# Substitutions in a minibinder against a DUF7587 domain-containing protein

The target is a DUF7587 domain-containing protein from Pseudomonadota.

Target sequence: MNPYGYVHNPAKWVDPYGLAGGVGNKGDHKESNTVYRSLTPHDAERLASGQSIQGKALDGKWSAAEHIANQPLSPGSSAAGGPMKNSPWISTTKNPDIARSYDGGNGIVAIDLNKVPSPQVEVWKHAPRTNGVEGLPYHRSIWAEEVTVYQEIPNSAIIGKIK

Starting binder: MKLEDLTDEELDELFSDEEKEAIKEVEEEFEKAIKENGKNQKIYDYFLKKMDEFGEEAKKNPDAKYGQKVIDEIVDRFAKILKK

Backbone model:
Amino acid sequence: MNPYGYVHNPAKWVDPYGLAGGVGNKGDHKESNTVYRSLTPHDAERLASGQSIQGKALDGKWSAAEHIANQPLSPGSSAAGGPMKNSPWISTTKNPDIARSYDGGNGIVAIDLNKVPSPQVEVWKHAPRTNGVEGLPYHRSIWAEEVTVYQEIPNSAIIGKIK
Amino acid sequence: MKLEDLTDEELDELFSDEEKEAIKEVEEEFEKAIKENGKNQKIYDYFLKKMDEFGEEAKKNPDAKYGQKVIDEIVDRFAKILKK
């Protein structure tokens, strides 16, 4: 599935060596890759049971861009049931103050993205910067400083609560 | 978390009365602007510019009237208005 979901691009090109154009990871060094999430009640219940944080609809068909826009962005995508039925994605933010602004009383966790095996995308890097509905993924991704995670964040990736 | 992760009850409990009034105020402003000017690129540009301004203030001021969760709710409501 195309995690960006924002397609006038008919193909996603994969460079298996990661060296096309002179870009790629440089060795074993990993930068700190910490993100934050204010927990929903459902997240908190799952973590208390030793379980992972999950997207609302693991088999949902929304792209990361549609998740961020909170609506369909292509003709084949459904609005019926909203994100609870359609979104496999989990929102996180690089900025702990943004996470605090969403605090619903269930705590805020720091997450080590290096321990999250599922795809992670910063949608603004791939979404067109336009005005109108199709520009919402770009703008909302920037506003929230979002890293959008596919399906699941394992309990083992939780560094701890902050505040 | 994102607002779409919450049930309607959880969402209602997330916002103070003051925050709910701030959301309604902006929603009414945009509905009026659309009614007076129609749905066009100028209204979309105005909306996006306003949200950018609120977001920048929210990053600098934890007590901003339009915190990030408030901005998210406003954007969701604006998207619904546009679909009508």
């Amino acid at each position: 599935m195309n995690p960006y979901g924002y397609v006038h691009n008919p193909a996603k090109w994969v460079d298996p060596y990661g060296l096309a154009g002179g870009v790629g990871n440089k060795g074993d060094h990993k930068e700190s890759n910490t993100v934050y999430r204010s927990l929903t009640p459902h997240d908190a219940e799952r973590l208390a049971s030793g379980q992972s944080i999950q997207g609302k609809a693991l088999d949902g068909k929304w792209s990361a861009a549609e998740h961020i826009a909170n609506q369909p962005l292509s003709p084949g995508s459904s609005a019926a049931g909203g994100p609870m039925k359609n979104s496999p994605w989990i929102s996180t933010t690089k900025n702990p103050d943004i996470a605090r602004s969403y605090d619903g009383g269930n705590g805020i966790v720091a997450i080590d993205l290096n321990k999250v095996p599922s795809p992670q995308v910063e949608v603004w890097k791939h979404a067109p910067r336009t005005n109108g509905v199709e520009g919402l993924p770009y703008h909302r991704s920037i506003w929230a400083e979002e890293v959008t995670v596919y399906q699941e964040i394992p309990n083992s990736a939780i560094i701890g609560k902050i505040k | 978390m994102k607002l779409e992760d919450l049930t309607d009850e959880e969402l209602d409990e997330l916002f103070s009365d003051e925050e709910k009034e701030a959301i309604k105020e902006v929603e009414e402003e945009f509905e009026k602007a659309i009614k007076e000017n129609g749905k066009n690129q100028k209204i979309y540009d105005y909306f996006l510019k306003k949200m950018d301004e609120f977001g920048e203030e929210a990053k600098k001021n934890p007590d901003a009237k339009y915190g990030q969760k408030v901005i998210d709710e406003i954007v969701d409501r604006f998207a619904k208005i546009l679909k009508k």

All structures and binding effects here are predictions from modelled interfaces, not measurements.

## Trial 1: p.Lys59Arg

Binder Lys59, in helix 3, forms a salt bridge with target Glu145. If p.Lys59Arg is engineered in, the target is predicted to find the binder a tighter partner. Arginine keeps the bridge, touches target Ile98 and hydrogen-bonds to the Trp143 backbone, probably helped by its longer reach and extra donors. This becomes the incumbent.

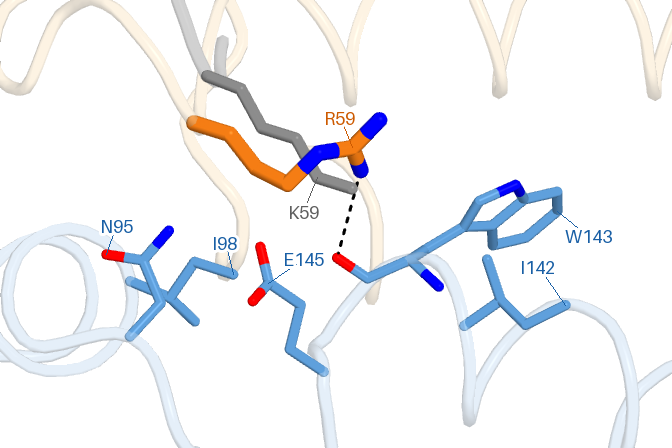
The p.Lys59Arg site, with the old side chain gray, the new orange, and target residues including Ile98, Trp143 and Glu145 blue. In every panel, a dashed line is a polar contact in that particular model; a bond that most other predictions lack is treated as absent in the text.

## Trial 2: p.Met1Asp

Binder Met1 lies against target Ser38, Thr40 and Tyr102, pairing backbones with Ser38. With aspartate in place, predicted binding is far worse. No reliable pose emerges; a short, charged group plausibly cannot replace methionine's packing.

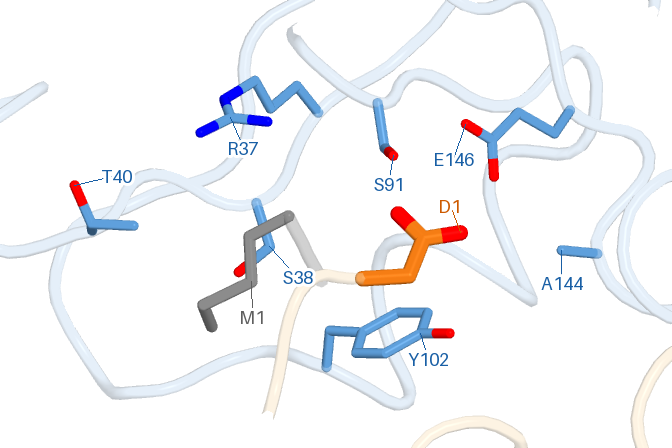
The p.Met1Asp variant laid onto the earlier pose, near target Ser38, Thr40 and Tyr102.

## Trial 3: p.Leu6Ser, p.Arg59Trp

Binder Leu6 touches target Thr40, while Arg59 pairs with target Glu145. Consider serine and tryptophan here, which greatly worsen modelled binding. The binder's placement becomes uncertain, and either lost packing or lost charge could be responsible.

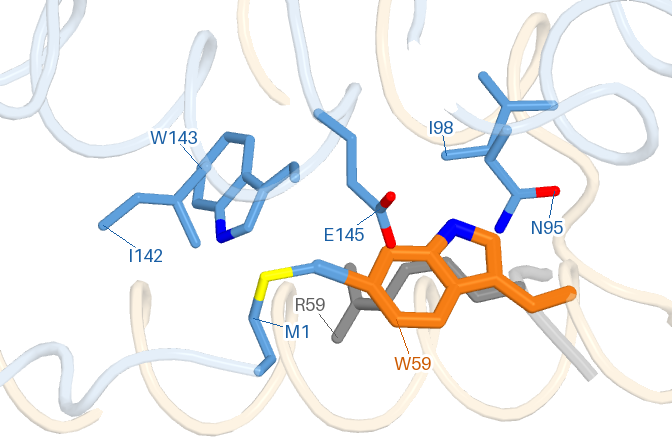
The p.Arg59Trp site with target Ile98, Trp143 and Glu145.

## Trial 4: p.Lys2Asn

Binder Lys2, in the N-terminal loop, touches target Ser91 and bridges to Glu146. Given asparagine here, the target is expected to find a looser partner. Asn2 hydrogen-bonds to target Arg37 and the Ser38 backbone and touches Tyr102. That apparently fails to repay losing the salt bridge and binder Met1's backbone bond.

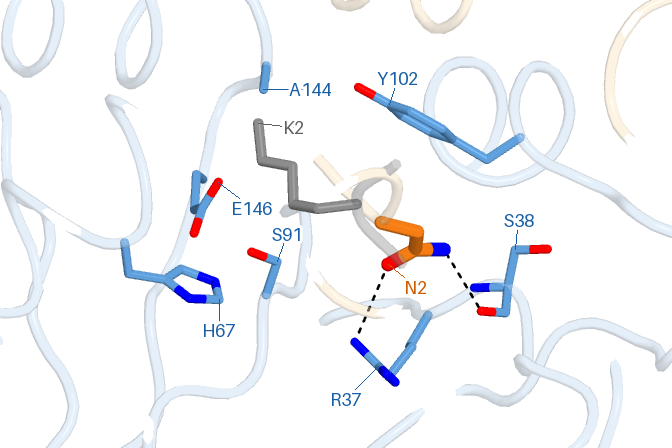
The p.Lys2Asn site with target Arg37, Ser38 and Glu146.

## Trial 5: p.Glu10Ala, p.Leu48Met, p.Arg59Lys, p.Asp72Tyr

Binder Glu10 touches target Pro41; Leu48 meets target Asn131, His139 and Trp143; Arg59 holds target Glu145; and Asp72 bonds to target Tyr102 and Arg140. With all four replaced, computed binding is much poorer, without a dependable pose. Lys59 was tolerated originally, so suspicion falls elsewhere, particularly on trading Asp72's carboxylate for a bulky ring.

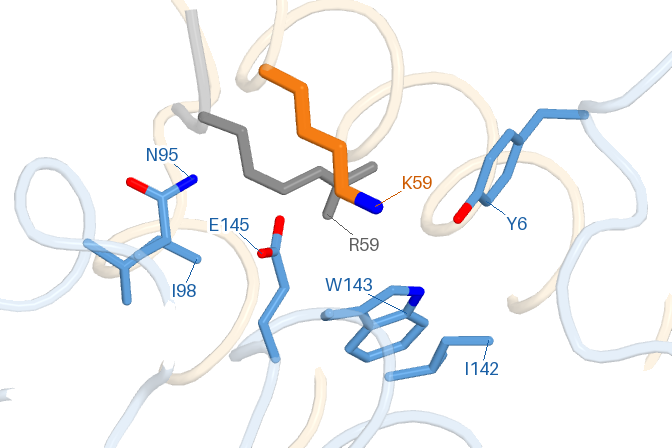
The p.Arg59Lys site with target Trp143 and Glu145.

## Trial 6: p.Asp5Tyr, p.Leu14Ala

Binder Asp5 pairs with target Arg37 and touches Thr40, while binder Leu14 grazes target Tyr102 through Gly104. Consider this pair of substitutions, which sharply weakens predicted binding. No convincing complex forms, perhaps because tyrosine cannot balance Arg37's charge, though shortening Leu14 could also loosen helix 1.

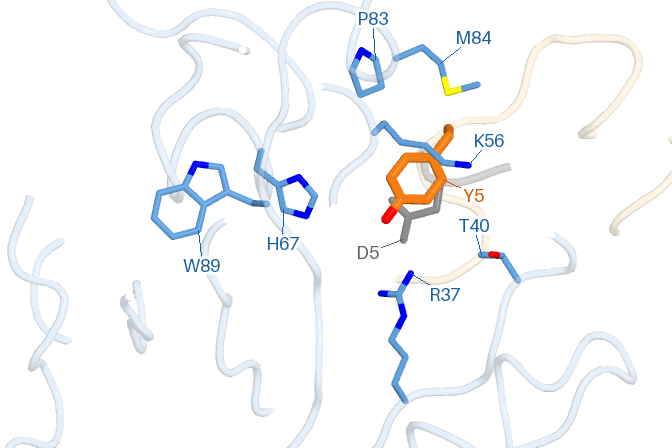
The p.Asp5Tyr variant laid onto the earlier pose, near target Arg37 and His67.

## Trial 7: p.Asp5Glu, p.Asp52Phe, p.Lys69Phe, p.Ala79Lys

Binder Asp5 bridges to target Arg37, Asp52 hydrogen-bonds to target Trp143, Lys69 rests on target Ser101 and Tyr102, and Ala79 skims target Gln71 and Leu136. If all four change, the target is predicted to find a far looser partner. Without a trustworthy pose, contacts cannot identify the cause.

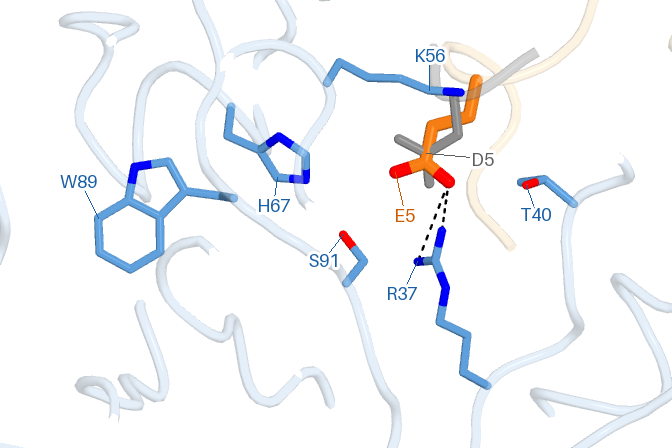
The p.Asp5Glu site with target Arg37, His67 and Ser91.

## Trial 8: p.Glu4Asp, p.Arg59His, p.Asp76Gly, p.Ala79Gly

Binder Glu4 touches target His67 and Pro83. Binder Arg59 and Asp76 bridge to target Glu145 and Arg140 respectively, while binder Ala79 is peripheral. With these substitutions in place, modelled binding falls steeply, leaving the pose unresolved. Both bridges are probably compromised, and the glycines may destabilize helix 4.

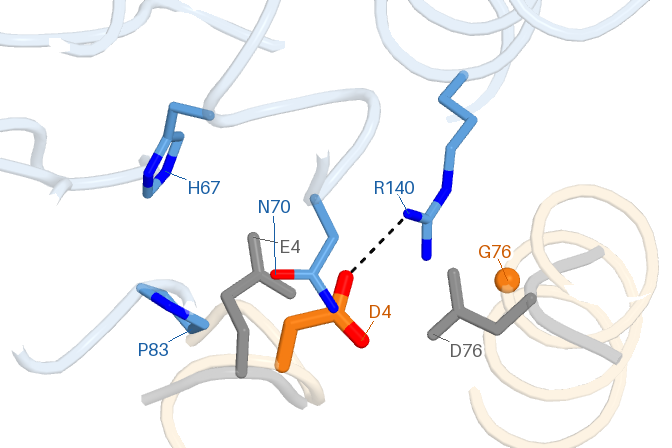
The p.Glu4Asp and p.Asp76Gly sites with target His67, Pro83 and Arg140.

## Trial 9: p.Lys2Asn, p.Glu4Gln, p.Asp5Glu, p.Gln41Glu

Binder Lys2, Glu4 and Asp5 engage target Glu146, His67 and Arg37 respectively; binder Gln41 brushes target Asn131. Consider this combination, which improves predicted binding and becomes the incumbent.

Gln4 hydrogen-bonds to the target's His67 backbone and reaches Asn70. The longer binder Glu5 retains target Arg37 while adding hydrogen bonds to His67 and Ser91. Binder Asn2 and Glu41 make little contact, and Met1 again loses its backbone bond. Since p.Lys2Asn alone was unfavorable, positions 4 and 5 likely compensate, although neither is isolated.

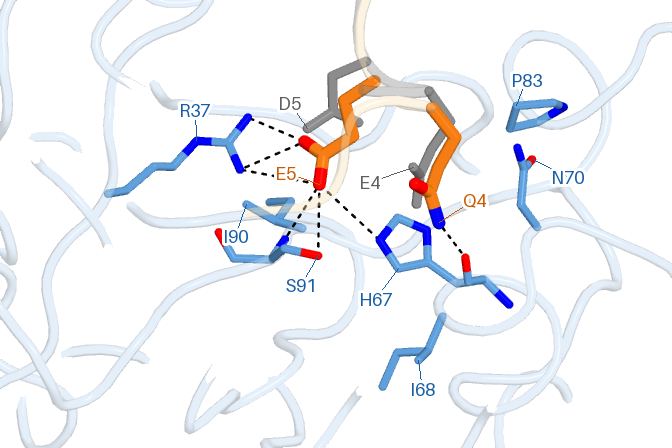
The p.Asp5Glu and p.Glu4Gln sites with target Arg37, His67, Asn70 and Ser91.

## Trial 10: p.Tyr44Leu, p.Asp52Ser, p.Gln68Met

Binder Tyr44 lies on target Asn131 and Gly132, Asp52 bonds to target Trp143, and Gln68 meets target Ile98 and Tyr102. If these substitutions go in, the target is expected to find a tighter partner, and all three carry forward.

Met68 spreads across target Ile98, Ser101, Tyr102 and Trp143, a largely hydrophobic patch that plausibly prefers methionine to an amide. Binder Ser52 keeps the hydrogen bond and adds packing, while Leu44 has no persistent contact. The credit cannot be divided.

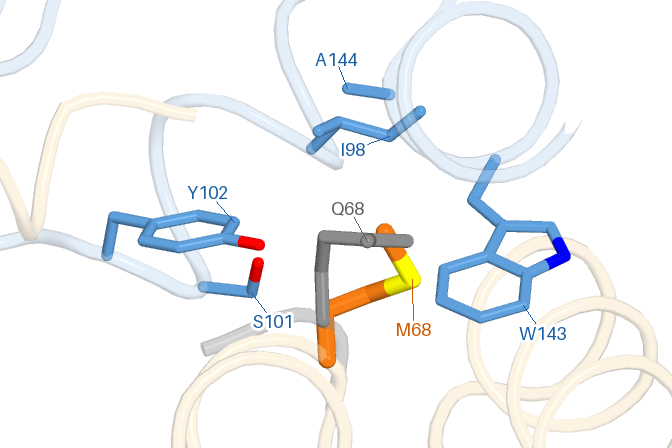
The p.Gln68Met site with target Ile98, Tyr102 and Trp143.

## Trial 11: p.Gln4Tyr, p.Asp76Asn, p.Ala79Gln

Binder Gln4 hydrogen-bonds to target His67, Asp76 engages target Asn70 and Arg140, and Ala79 skims target Leu136. With these three replaced, predicted binding is worse. Each new residue hydrogen-bonds to target Arg140, but the Asp76 salt bridge disappears, as do the bonds from binder positions 4 and 5 to target His67. Neutral hydrogen bonds seem a poor exchange for that network.

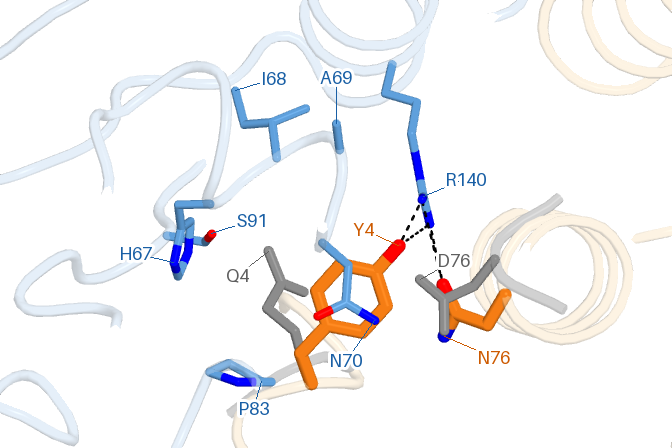
The p.Gln4Tyr and p.Asp76Asn sites with target His67, Asn70 and Arg140.

## Trial 12: p.Glu5Lys, p.Met68Ala, p.Ala79Lys, p.Lys83Glu

Binder Glu5 pairs with target Arg37, Met68 covers the hydrophobic patch, and Ala79 and Lys83 brush target Gln71. Consider this set, which greatly weakens computed binding. No credible pose remains; positive charge beside Arg37 and lost methionine packing are both plausible causes.

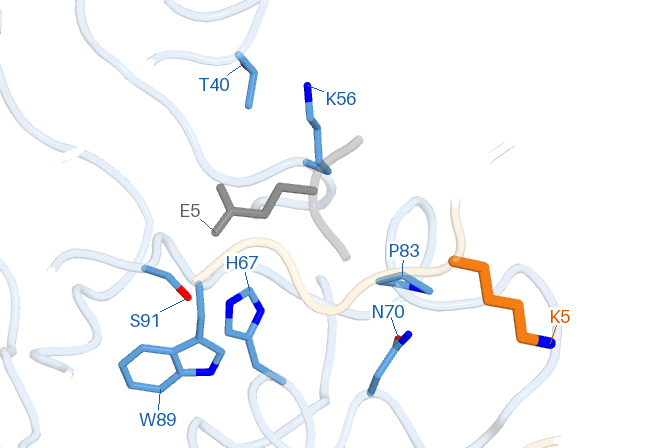
The p.Glu5Lys variant laid onto the earlier pose, near target Lys56, His67 and Ser91.

## Trial 13: p.Gly67Ala, p.Phe78Leu

Neither Gly67 nor Phe78, in binder helix 4, consistently touches the target. If both substitutions are made, the target is predicted to find a tighter partner, giving a new incumbent.

Neither new residue makes steady contact, but the pose shifts. Binder Glu41 and Asp45 gain hydrogen bonds to the backbones of target Val133 and Gly132 respectively, while some contact with target Arg140 is lost. The benefit looks indirect, perhaps through alanine's helix preference or repacking within the binder.

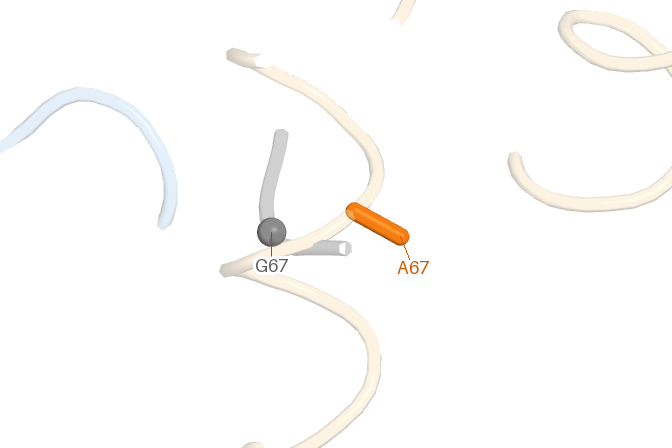
The p.Gly67Ala site, with the old binder laid onto the new pose and no target residue close enough to draw.

## Trial 14: p.Leu44Lys, p.Asp45Leu, p.Glu53Asp

Binder Leu44 now rests on target Gly132 and Val133, Asp45 bonds to that loop, and Glu53 has no regular partner. With these substitutions in place, modelled binding declines. The pose shifts: Lys44 only grazes target Gly132, and Leu45 touches target Asn131 but loses the hydrogen bond. Binder Glu41 also lets go, suggesting that a weaker hold on this loop is responsible.

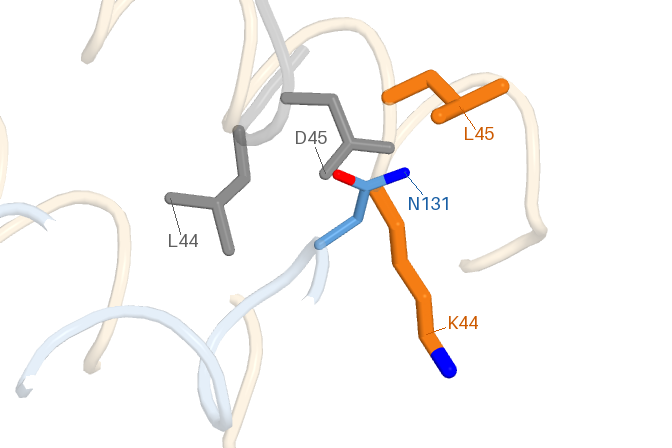
The p.Asp45Leu and p.Leu44Lys sites near target Asn131, with the old binder laid onto the new pose.

## Trial 15: p.Glu5Lys, p.Lys49Glu, p.Asp72Ile

Binder Glu5 and Asp72 bridge to target Arg37 and Arg140 respectively; binder Lys49 makes no lasting contact. Consider these replacements, which make predicted binding far worse. Both bridges vanish as the pose moves. Lys5 sits against target Lys56, His67 and Pro83, while Ile72 touches target Tyr102 without the former hydrogen bond. Losing the acids is the likeliest explanation.

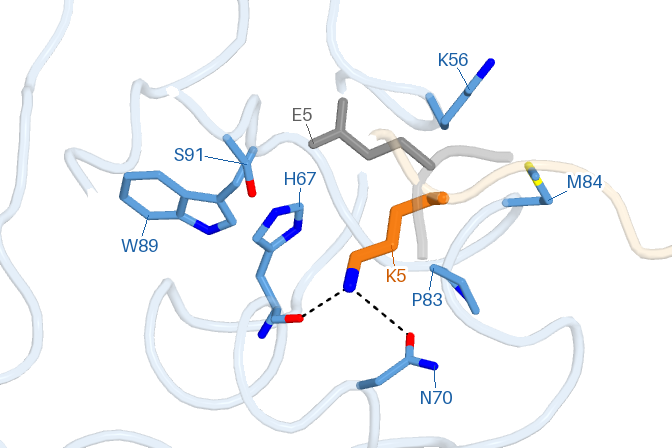
The p.Glu5Lys site with target Lys56, His67, Asn70 and Pro83.

## Trial 16: p.Glu41Asp, p.Lys65Ile, p.Leu82Val

Binder Glu41 and Leu82 contact target Val133, and Lys65 touches target Asp97. If all three change, the target is expected to find an essentially unchanged partner, so the incumbent stays. Ile65 adds packing against target Ile98 and a backbone bond to Ser101, perhaps offsetting the retreat of the shorter binder Asp41 and Val82.

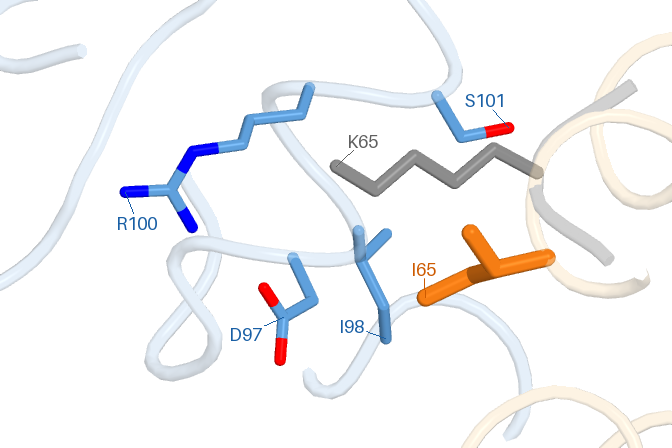
The p.Lys65Ile site with target Asp97, Ile98 and Ser101.

## The final design and what the target wants

The best design comes from trial 13 and is predicted to bind far better than the start. It carries p.Lys2Asn, p.Glu4Gln, p.Asp5Glu, p.Gln41Glu, p.Tyr44Leu, p.Asp52Ser, p.Lys59Arg, p.Gly67Ala, p.Gln68Met and p.Phe78Leu.

Final binder: MNLQELTDEELDELFSDEEKEAIKEVEEEFEKAIKENGKNEKILDYFLKKMSEFGEEARKNPDAKYAMKVIDEIVDRLAKILKK

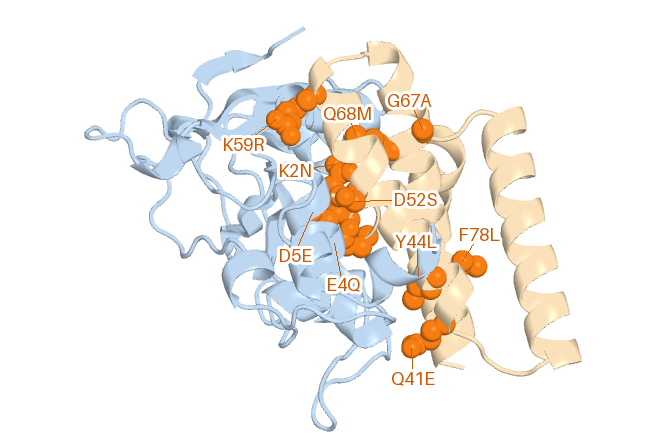
The final complex, with the target pale blue, the binder pale orange and side chains differing from the start as orange spheres.

The predictions favor complementary charges: binder Glu5 for target Arg37, binder Asp72 and Asp76 for target Arg140, and binder Arg59 for target Glu145. They also favor flexible hydrophobic side chains, with binder Met1 against target Tyr102 and binder Met68 against target Ile98 and Trp143. Around these, the preferred binder offers Gln4's amide to target His67, and acids at 41 and 45, flanking Leu44, to the target backbone at Gly132 and Val133.

They disfavor aspartate at binder position 1 and, as a lone change, asparagine at 2. Lysine at 5, removal of the helix 4 acids and added glycines in that helix also look best avoided, though that evidence comes only from combined substitutions.